Designing a minibinder against a DUF4332 domain-containing protein from Mesotoga

The surface we are looking at belongs to a DUF4332 domain-containing protein from Mesotoga. It is mostly helical, with a little loop, and mixes aromatic and aliphatic side chains with polar and charged ones. A helical minibinder of 81 residues covers it. Every structure and outcome here is a computed prediction, untested by experiment.

Here is the target: MQPSLVARASELREKEVSSDRKGLDSFLGHDRQVIDKLAQAGIIRTDQMIEAAFTPELGESLSQRTGIEIHKIIENLKLSDLSRLKEMKGVRARLYYEAGVDTLDNLSSWESEQLRLMLIYFVEKTGFEGTPPLPKEVSSTIEAARAIGRLVLY

And here is the starting binder: MLTEEEYRERKAELREAYARASSREEREEALAAFLRVMDRRFEAMRRRAAADGGDDPERERRIRAFVREEARELQEVLLAQ

Backbone model:
């Protein structure tokens, strides 16, 4: 484990009382049984989710301790990681995740108009809740993803 | 109406045309054609799903799964530069 990642995770933990942190039950489409099992393990917020599972080894340990299938652990981890961007509220985080843009690295690799085209296609064909993102929303989100440091190692 | 194999082959041809395009115009034309094939395949899937006797929740799950796969294919085309 790189020392800079551990130090960064610790710094985020010390700032955990920020009002911008979200409950795991704020994501559209959350699995109630999974959320309840995470809460029994003391994990109810996105910052706690990241701290508990940000490496594959931690994710597997959490899966074993809670009985939650690993793919459900990874889902909540990825939603939590996306939500570090303030543009990524519970509905938007779910939109990007469901459309396949499920890591900040992937998000940062996009050109804005191409990503917006793909998201418009997804929303229109699935009837996903809400309206497709506006051009400035998408470009701002990509810029934020490029500026934020990598934290999750999946 | 095309078969699933014919849709797959046509999309592969357009993906290659997109990747090999020598001008912005050629790239935009290949993308537009790719999106048109995606849309026609989606409409064929919707008609088939509506004709099946499944319930609305299962139909919705199939539609969402189909669109996610189509979105992944589009993503691969758009990021392949």
């Amino acid at each position: 484990m790189q020392p800079s990642l551990v130090a960064r995770a610790s710094e985020l933990r010390e700032k955990e009382v920020s009002s911008d942190r979200k409950g795991l039950d704020s994501f559209l489409g959350h699995d109630r049984q999974v959320i309840d099992k995470l809460a029994q393990a003391g994990i109810i917020r996105t910052d706690q989710m990241i701290e508990a599972a940000f490496t594959p080894e931690l994710g597997e340990s959490l899966s074993q301790r809670t009985g939650i299938e690993i793919h459900k652990i990874i889902e909540n981890l990825k939603l939590s990681d996306l939500s570090r961007l303030k543009e990524m509220k519970g509905v938007r985080a779910r939109l990007y995740y469901e459309a396949g843009v499920d890591t900040l690295d992937n998000l940062s690799s996009w050109e804005s108009e191409q990503l917006r085209l793909m998201l418009i296609y997804f929303v229109e064909k699935t009837g996903f809740e809400g309206t497709p993102p506006l051009p400035k929303e998408v470009s701002s989100t990509i810029e934020a993803a490029r500026a934020i440091g990598r934290l999750v190692l999946y | 109406m095309l078969t699933e194999e014919e849709y797959r082959e046509r999309k592969a041809e357009l993906r290659e045309a997109y990747a090999r395009a020598s001008s912005r115009e050629e790239r935009e034309e290949a993308l537009a054609a790719f999106l048109r094939v995606m849309d026609r395949r989606f409409e064929a899937m919707r008609r088939r799903a509506a004709a099946d006797g499944g319930d609305d929740p299962e139909r919705e799950r199939r539609i969402r799964a189909f669109v996610r796969e189509e979105a992944r294919e589009l993503q691969e085309v758009l990021l392949a530069q």

We begin with leucine 35 to tryptophan and valine 67 to threonine. Leu35, on the binder's second helix, rests on the target's Leu117; Val67, on the third, meets the target's Phe122, Lys125 and Thr126. With both substitutions, predicted binding comes out far weaker than at the start. No reliable complex emerges, and either added bulk or added polarity could be responsible.

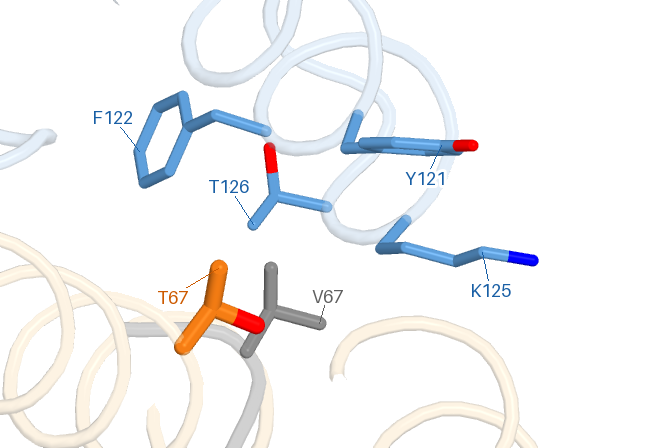
Valine 67 to threonine, with the old side chain gray, the new one orange, and the target's Tyr121, Phe122, Lys125 and Thr126 blue. Here and below, any dashes link polar atoms that lie close in one sampled model; the description keeps to bonds found in a majority of the models.

The next candidate pairs arginine 64 to leucine with valine 67 to asparagine. Arg64, a turn from Val67, only grazes the target's Thr126. Predicted binding after these substitutions is greatly reduced, and the binder's placement is uncertain. Both pairs make position 67 polar, which is suggestive, though neither isolates it.

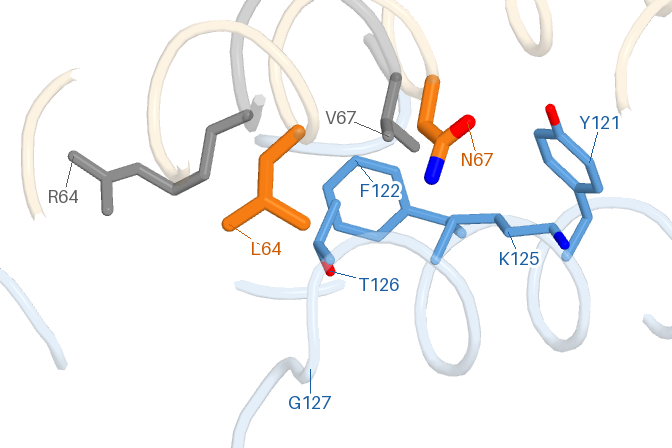
Arginine 64 to leucine and valine 67 to asparagine, overlaid on the earlier pose beside target Phe122, Lys125 and Thr126.

Now take leucine 74 to phenylalanine, where the third helix lies against the target's Met118. According to the modelling, this sharply decreases binding. No dependable arrangement appears; perhaps a rigid ring cannot fit where leucine does.

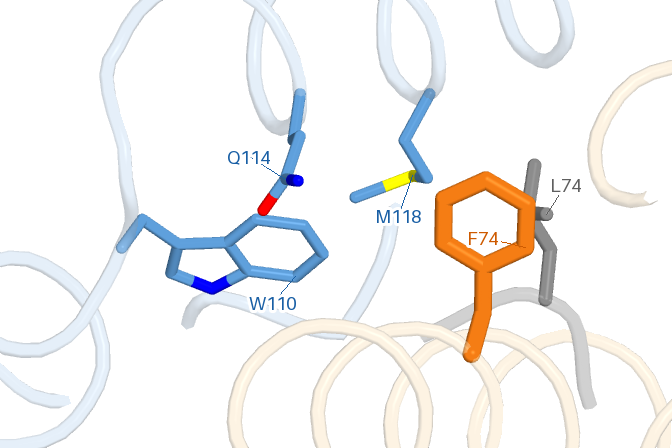
Leucine 74 to phenylalanine, near target Trp110, Gln114 and Met118.

On the second helix, Phe42 leans on the target's Lys125. When phenylalanine 42 to alanine is introduced, predicted binding is severely weakened. The binder has no clear placement, plausibly because a methyl group cannot cover the lysine's hydrocarbon stem.

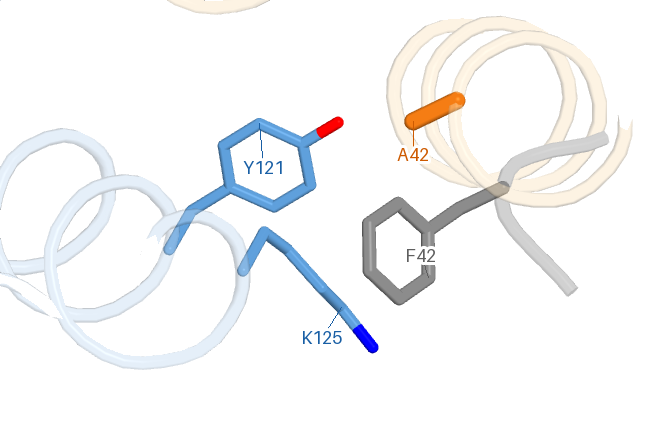
Phenylalanine 42 to alanine, near target Tyr121 and Lys125.

What about phenylalanine 42 to tyrosine, at that same lysine contact? This candidate's predicted affinity is far lower than the starting design's, again without a trustworthy complex. A ring alone seems insufficient, and the extra hydroxyl may be hard to accommodate.

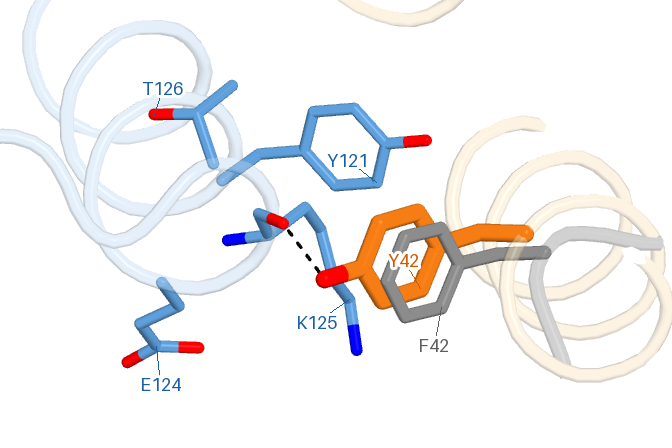
Phenylalanine 42 to tyrosine, near target Tyr121, Glu124, Lys125 and Thr126.

Next is glutamate 70 to glutamine, where the third helix touches the target's Tyr121. In its presence, modelled binding appears greatly enhanced, and we carry it forward. Gln70 keeps the packing and adds a hydrogen bond to Tyr121, suggesting that a neutral amide suits this aromatic neighbour better than a charge. Elsewhere, the binder's Tyr18 and Leu31 reach the target's Gln114, while Leu35 leaves the target's Leu117.

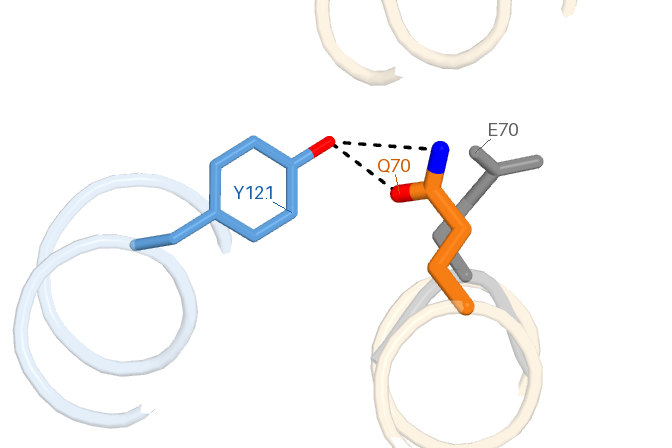
Glutamate 70 to glutamine, beside target Tyr121.

Glu28, on the binder's second helix, just brushes the target's Glu113. With glutamate 28 to alanine, predicted binding comes out about equal to the best design so far, so glutamate stays. Alanine is similarly peripheral, and the binder's Arg27 gains a salt bridge to the target's Glu111. Any repulsion from Glu28 apparently costs little.

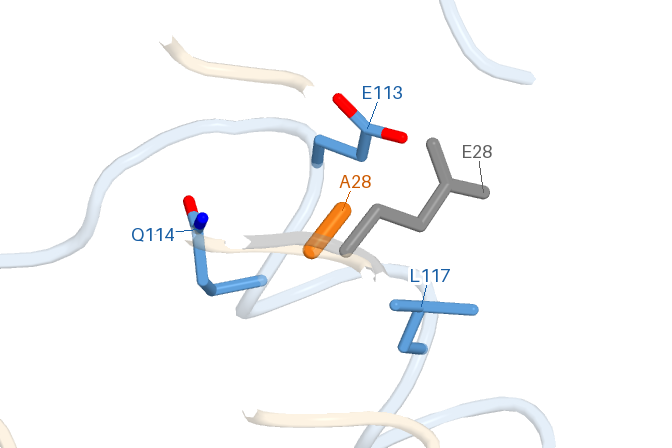
Glutamate 28 to alanine, near target Glu113, Gln114 and Leu117.

Further along that helix comes methionine 38 to serine. Met38 lies against the target's Tyr121 and hydrogen bonds to it through the backbone. Computed binding after this substitution is much reduced, with no convincing complex. Serine is probably too small and polar to replace that packing.

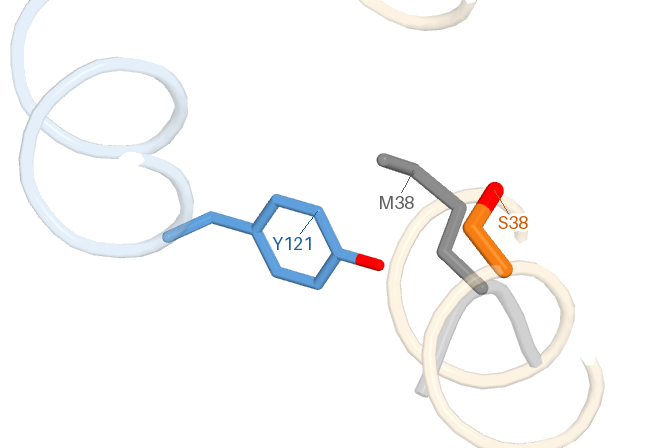
Methionine 38 to serine, beside target Tyr121.

Methionine 38 to leucine changes the same contact. According to the prediction, it decreases binding substantially. Leucine retains both interactions with the target's Tyr121, but the binder's Gln70 stops packing there, and Val67 loses the target's Lys125. Taken with serine, this suggests a need for methionine's long, flexible, unbranched shape.

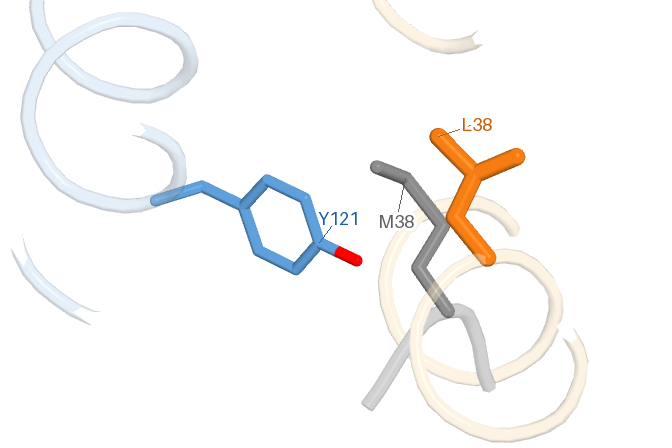
Methionine 38 to leucine, beside target Tyr121.

The binder's Leu35 now also rests on the target's Tyr121. When leucine 35 to tyrosine is introduced, predicted binding is improved, and tyrosine joins Gln70 in the best design so far. It spans the target's Leu117 and Tyr121 and hydrogen bonds to the backbone of Met118, although the binder's Leu31 loses the target's Gln114 and Leu117. The ring probably covers this hydrophobic patch more fully.

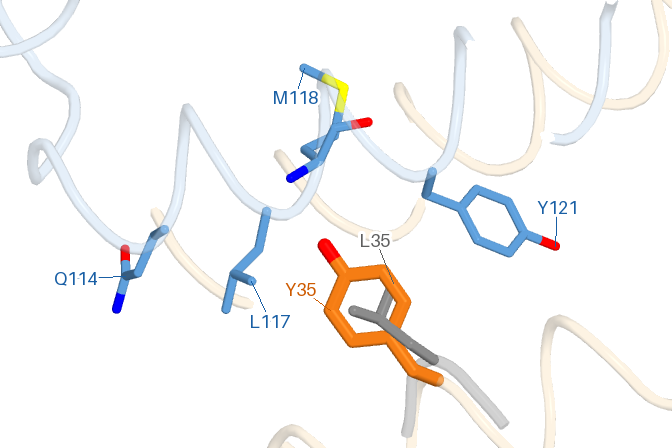
Leucine 35 to tyrosine, near target Gln114, Leu117, Met118 and Tyr121.

Now consider tyrosine 18 to phenylalanine with arginine 68 to valine. Tyr18, on the first helix, hydrogen bonds to the target's Gln114; Arg68, on the third, bonds to the backbone of the target's Tyr97 and touches Glu98. This candidate's predicted affinity is far lower. Phe18 hardly reaches Gln114, Val68 settles on the target's Ala99, and Gln70 loses its packing on the target's Tyr121. Either lost hydrogen bond could matter.

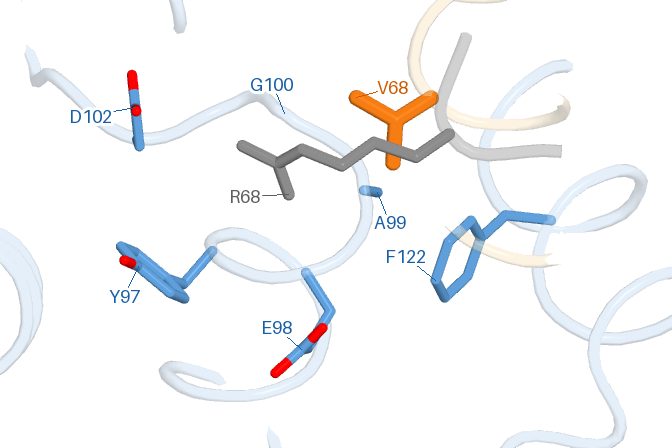
Arginine 68 to valine, near target Tyr97, Glu98, Ala99, Gly100 and Asp102.

Then come arginine 24 to lysine and methionine 45 to phenylalanine, both on the second helix. Arg24 skims the target's Glu113, and Met45 has no consistent target contact. In their presence, modelled binding appears enhanced, and both are kept. Lys24 still only skims Glu113 and Phe45 finds no steady partner, so the contacts neither explain the gain nor assign the credit.

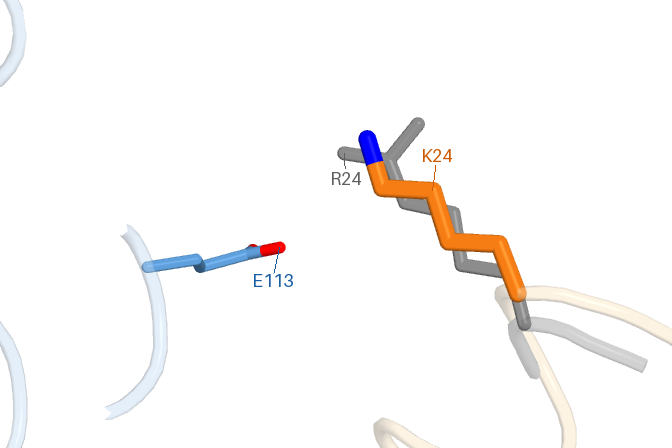
Arginine 24 to lysine, beside target Glu113.

The binder's Val67 now nestles among the target's Tyr121, Phe122, Lys125 and Thr126. With valine 67 to tyrosine, predicted binding comes out far weaker, and no reliable complex forms. The site probably prefers something small and nonpolar, which also fits the threonine and asparagine candidates.

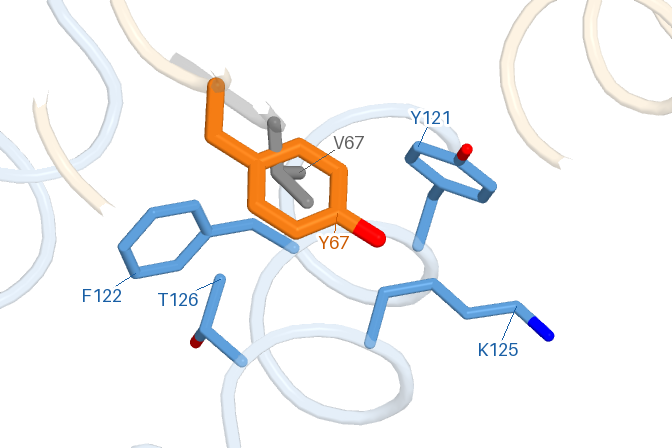
Valine 67 to tyrosine, among target Tyr121, Phe122, Lys125 and Thr126.

Here is tyrosine 18 to phenylalanine alone, with Tyr18 by now scarcely touching the target's Gln114. Predicted binding afterwards is essentially unchanged, so tyrosine stays. Phenylalanine makes the same faint contact. That points to losing Arg68 as the earlier pair's problem, although the background has since changed.

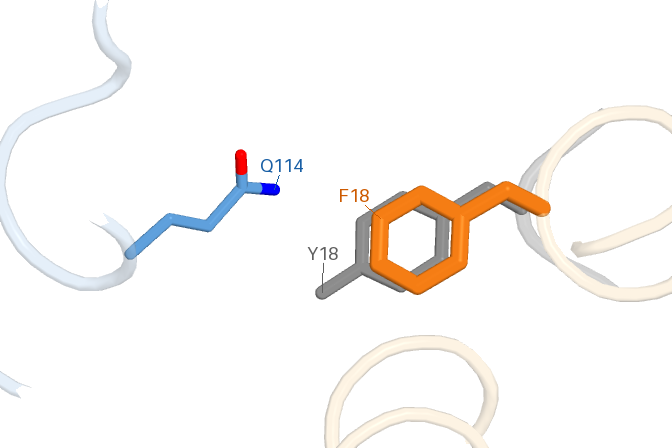
Tyrosine 18 to phenylalanine, beside target Gln114.

Glutamine 70 to tryptophan replaces the amide that packs and hydrogen bonds with the target's Tyr121. According to the modelling, it greatly decreases binding. Tryptophan touches the target's Met118 and Tyr121 without that bond. The binder's Asp39 gains a hydrogen bond to Tyr121, but Met38 loses its own, and Val67 leaves the target's Lys125. The bulky ring seems to unsettle its neighbours.

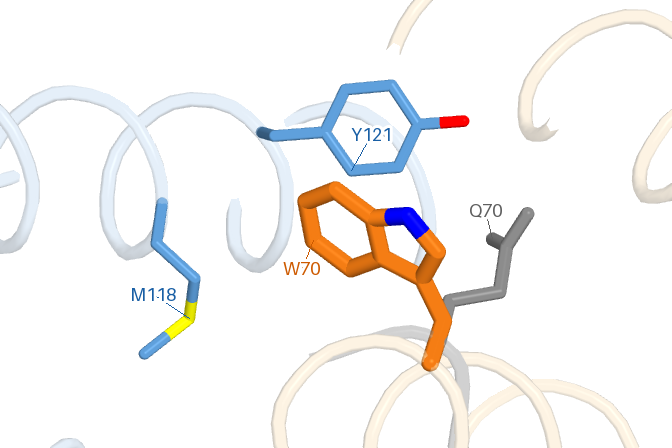
Glutamine 70 to tryptophan, near target Met118 and Tyr121.

Asp39, on the binder's second helix, forms a salt bridge with the target's Lys125. When aspartate 39 to proline is introduced, predicted binding is drastically weakened, leaving the placement uncertain. Proline removes the charge and probably distorts the helix; we cannot separate those effects.

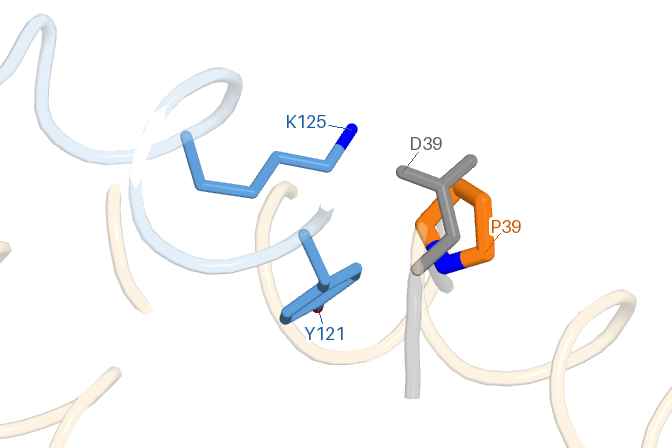
Aspartate 39 to proline, overlaid on the earlier pose beside target Tyr121 and Lys125.

Now take tyrosine 35 to phenylalanine. Tyr35 covers the target's Leu117 and Tyr121 and bonds to the backbone of Met118. This candidate's predicted affinity is similar, so tyrosine remains. Phenylalanine rests on all three without the hydrogen bond, while the binder's Leu74 gains the target's Trp110 and Val67 loses the target's Lys125. The ring, then, probably matters more than the hydroxyl.

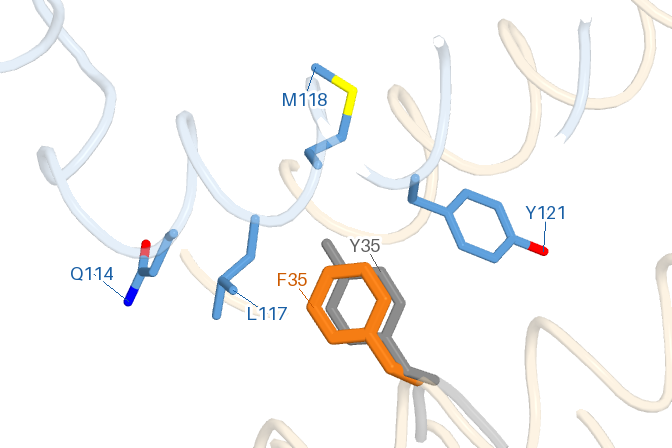
Tyrosine 35 to phenylalanine, near target Gln114, Leu117, Met118 and Tyr121.

The best design overall carries Lys24, Tyr35, Phe45 and Gln70. It is predicted to bind far better than the start, with a confidently modelled interface.

Here is its sequence: MLTEEEYRERKAELREAYARASSKEEREEALAAFYRVMDRRFEAFRRRAAADGGDDPERERRIRAFVREQARELQEVLLAQ

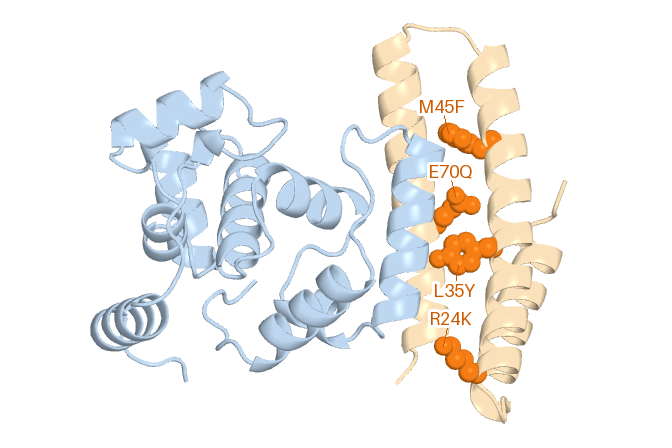
The whole final complex, with the target pale blue, the binder pale orange, and side chains that differ from the start as orange spheres.

So what does this target want? The predictions favor two binder helices gathered around its Tyr121 and Lys125. On the binder's second helix, that means tyrosine or phenylalanine at 35, flexible methionine at 38 and phenylalanine at 42, with Asp39 and Glu43 pairing with the lysine. On the third, it means compact valine at 67, neutral, hydrogen-bonding glutamine at 70, leucine at 74 against the target's Met118, and probably arginine at 68, which in the final complex reaches the target's Asp102 and the backbone of Tyr97 and Glu98.

The predictions tolerate the changes tried at binder positions 18 and 28, and favor Lys24 with Phe45 for reasons that remain unclear. They argue against large rings at 67, 70 and 74, a negative charge at 70, shortening or branching at 38, trimming or hydroxylating the ring at 42, proline at 39 and, less certainly, polarity at 67.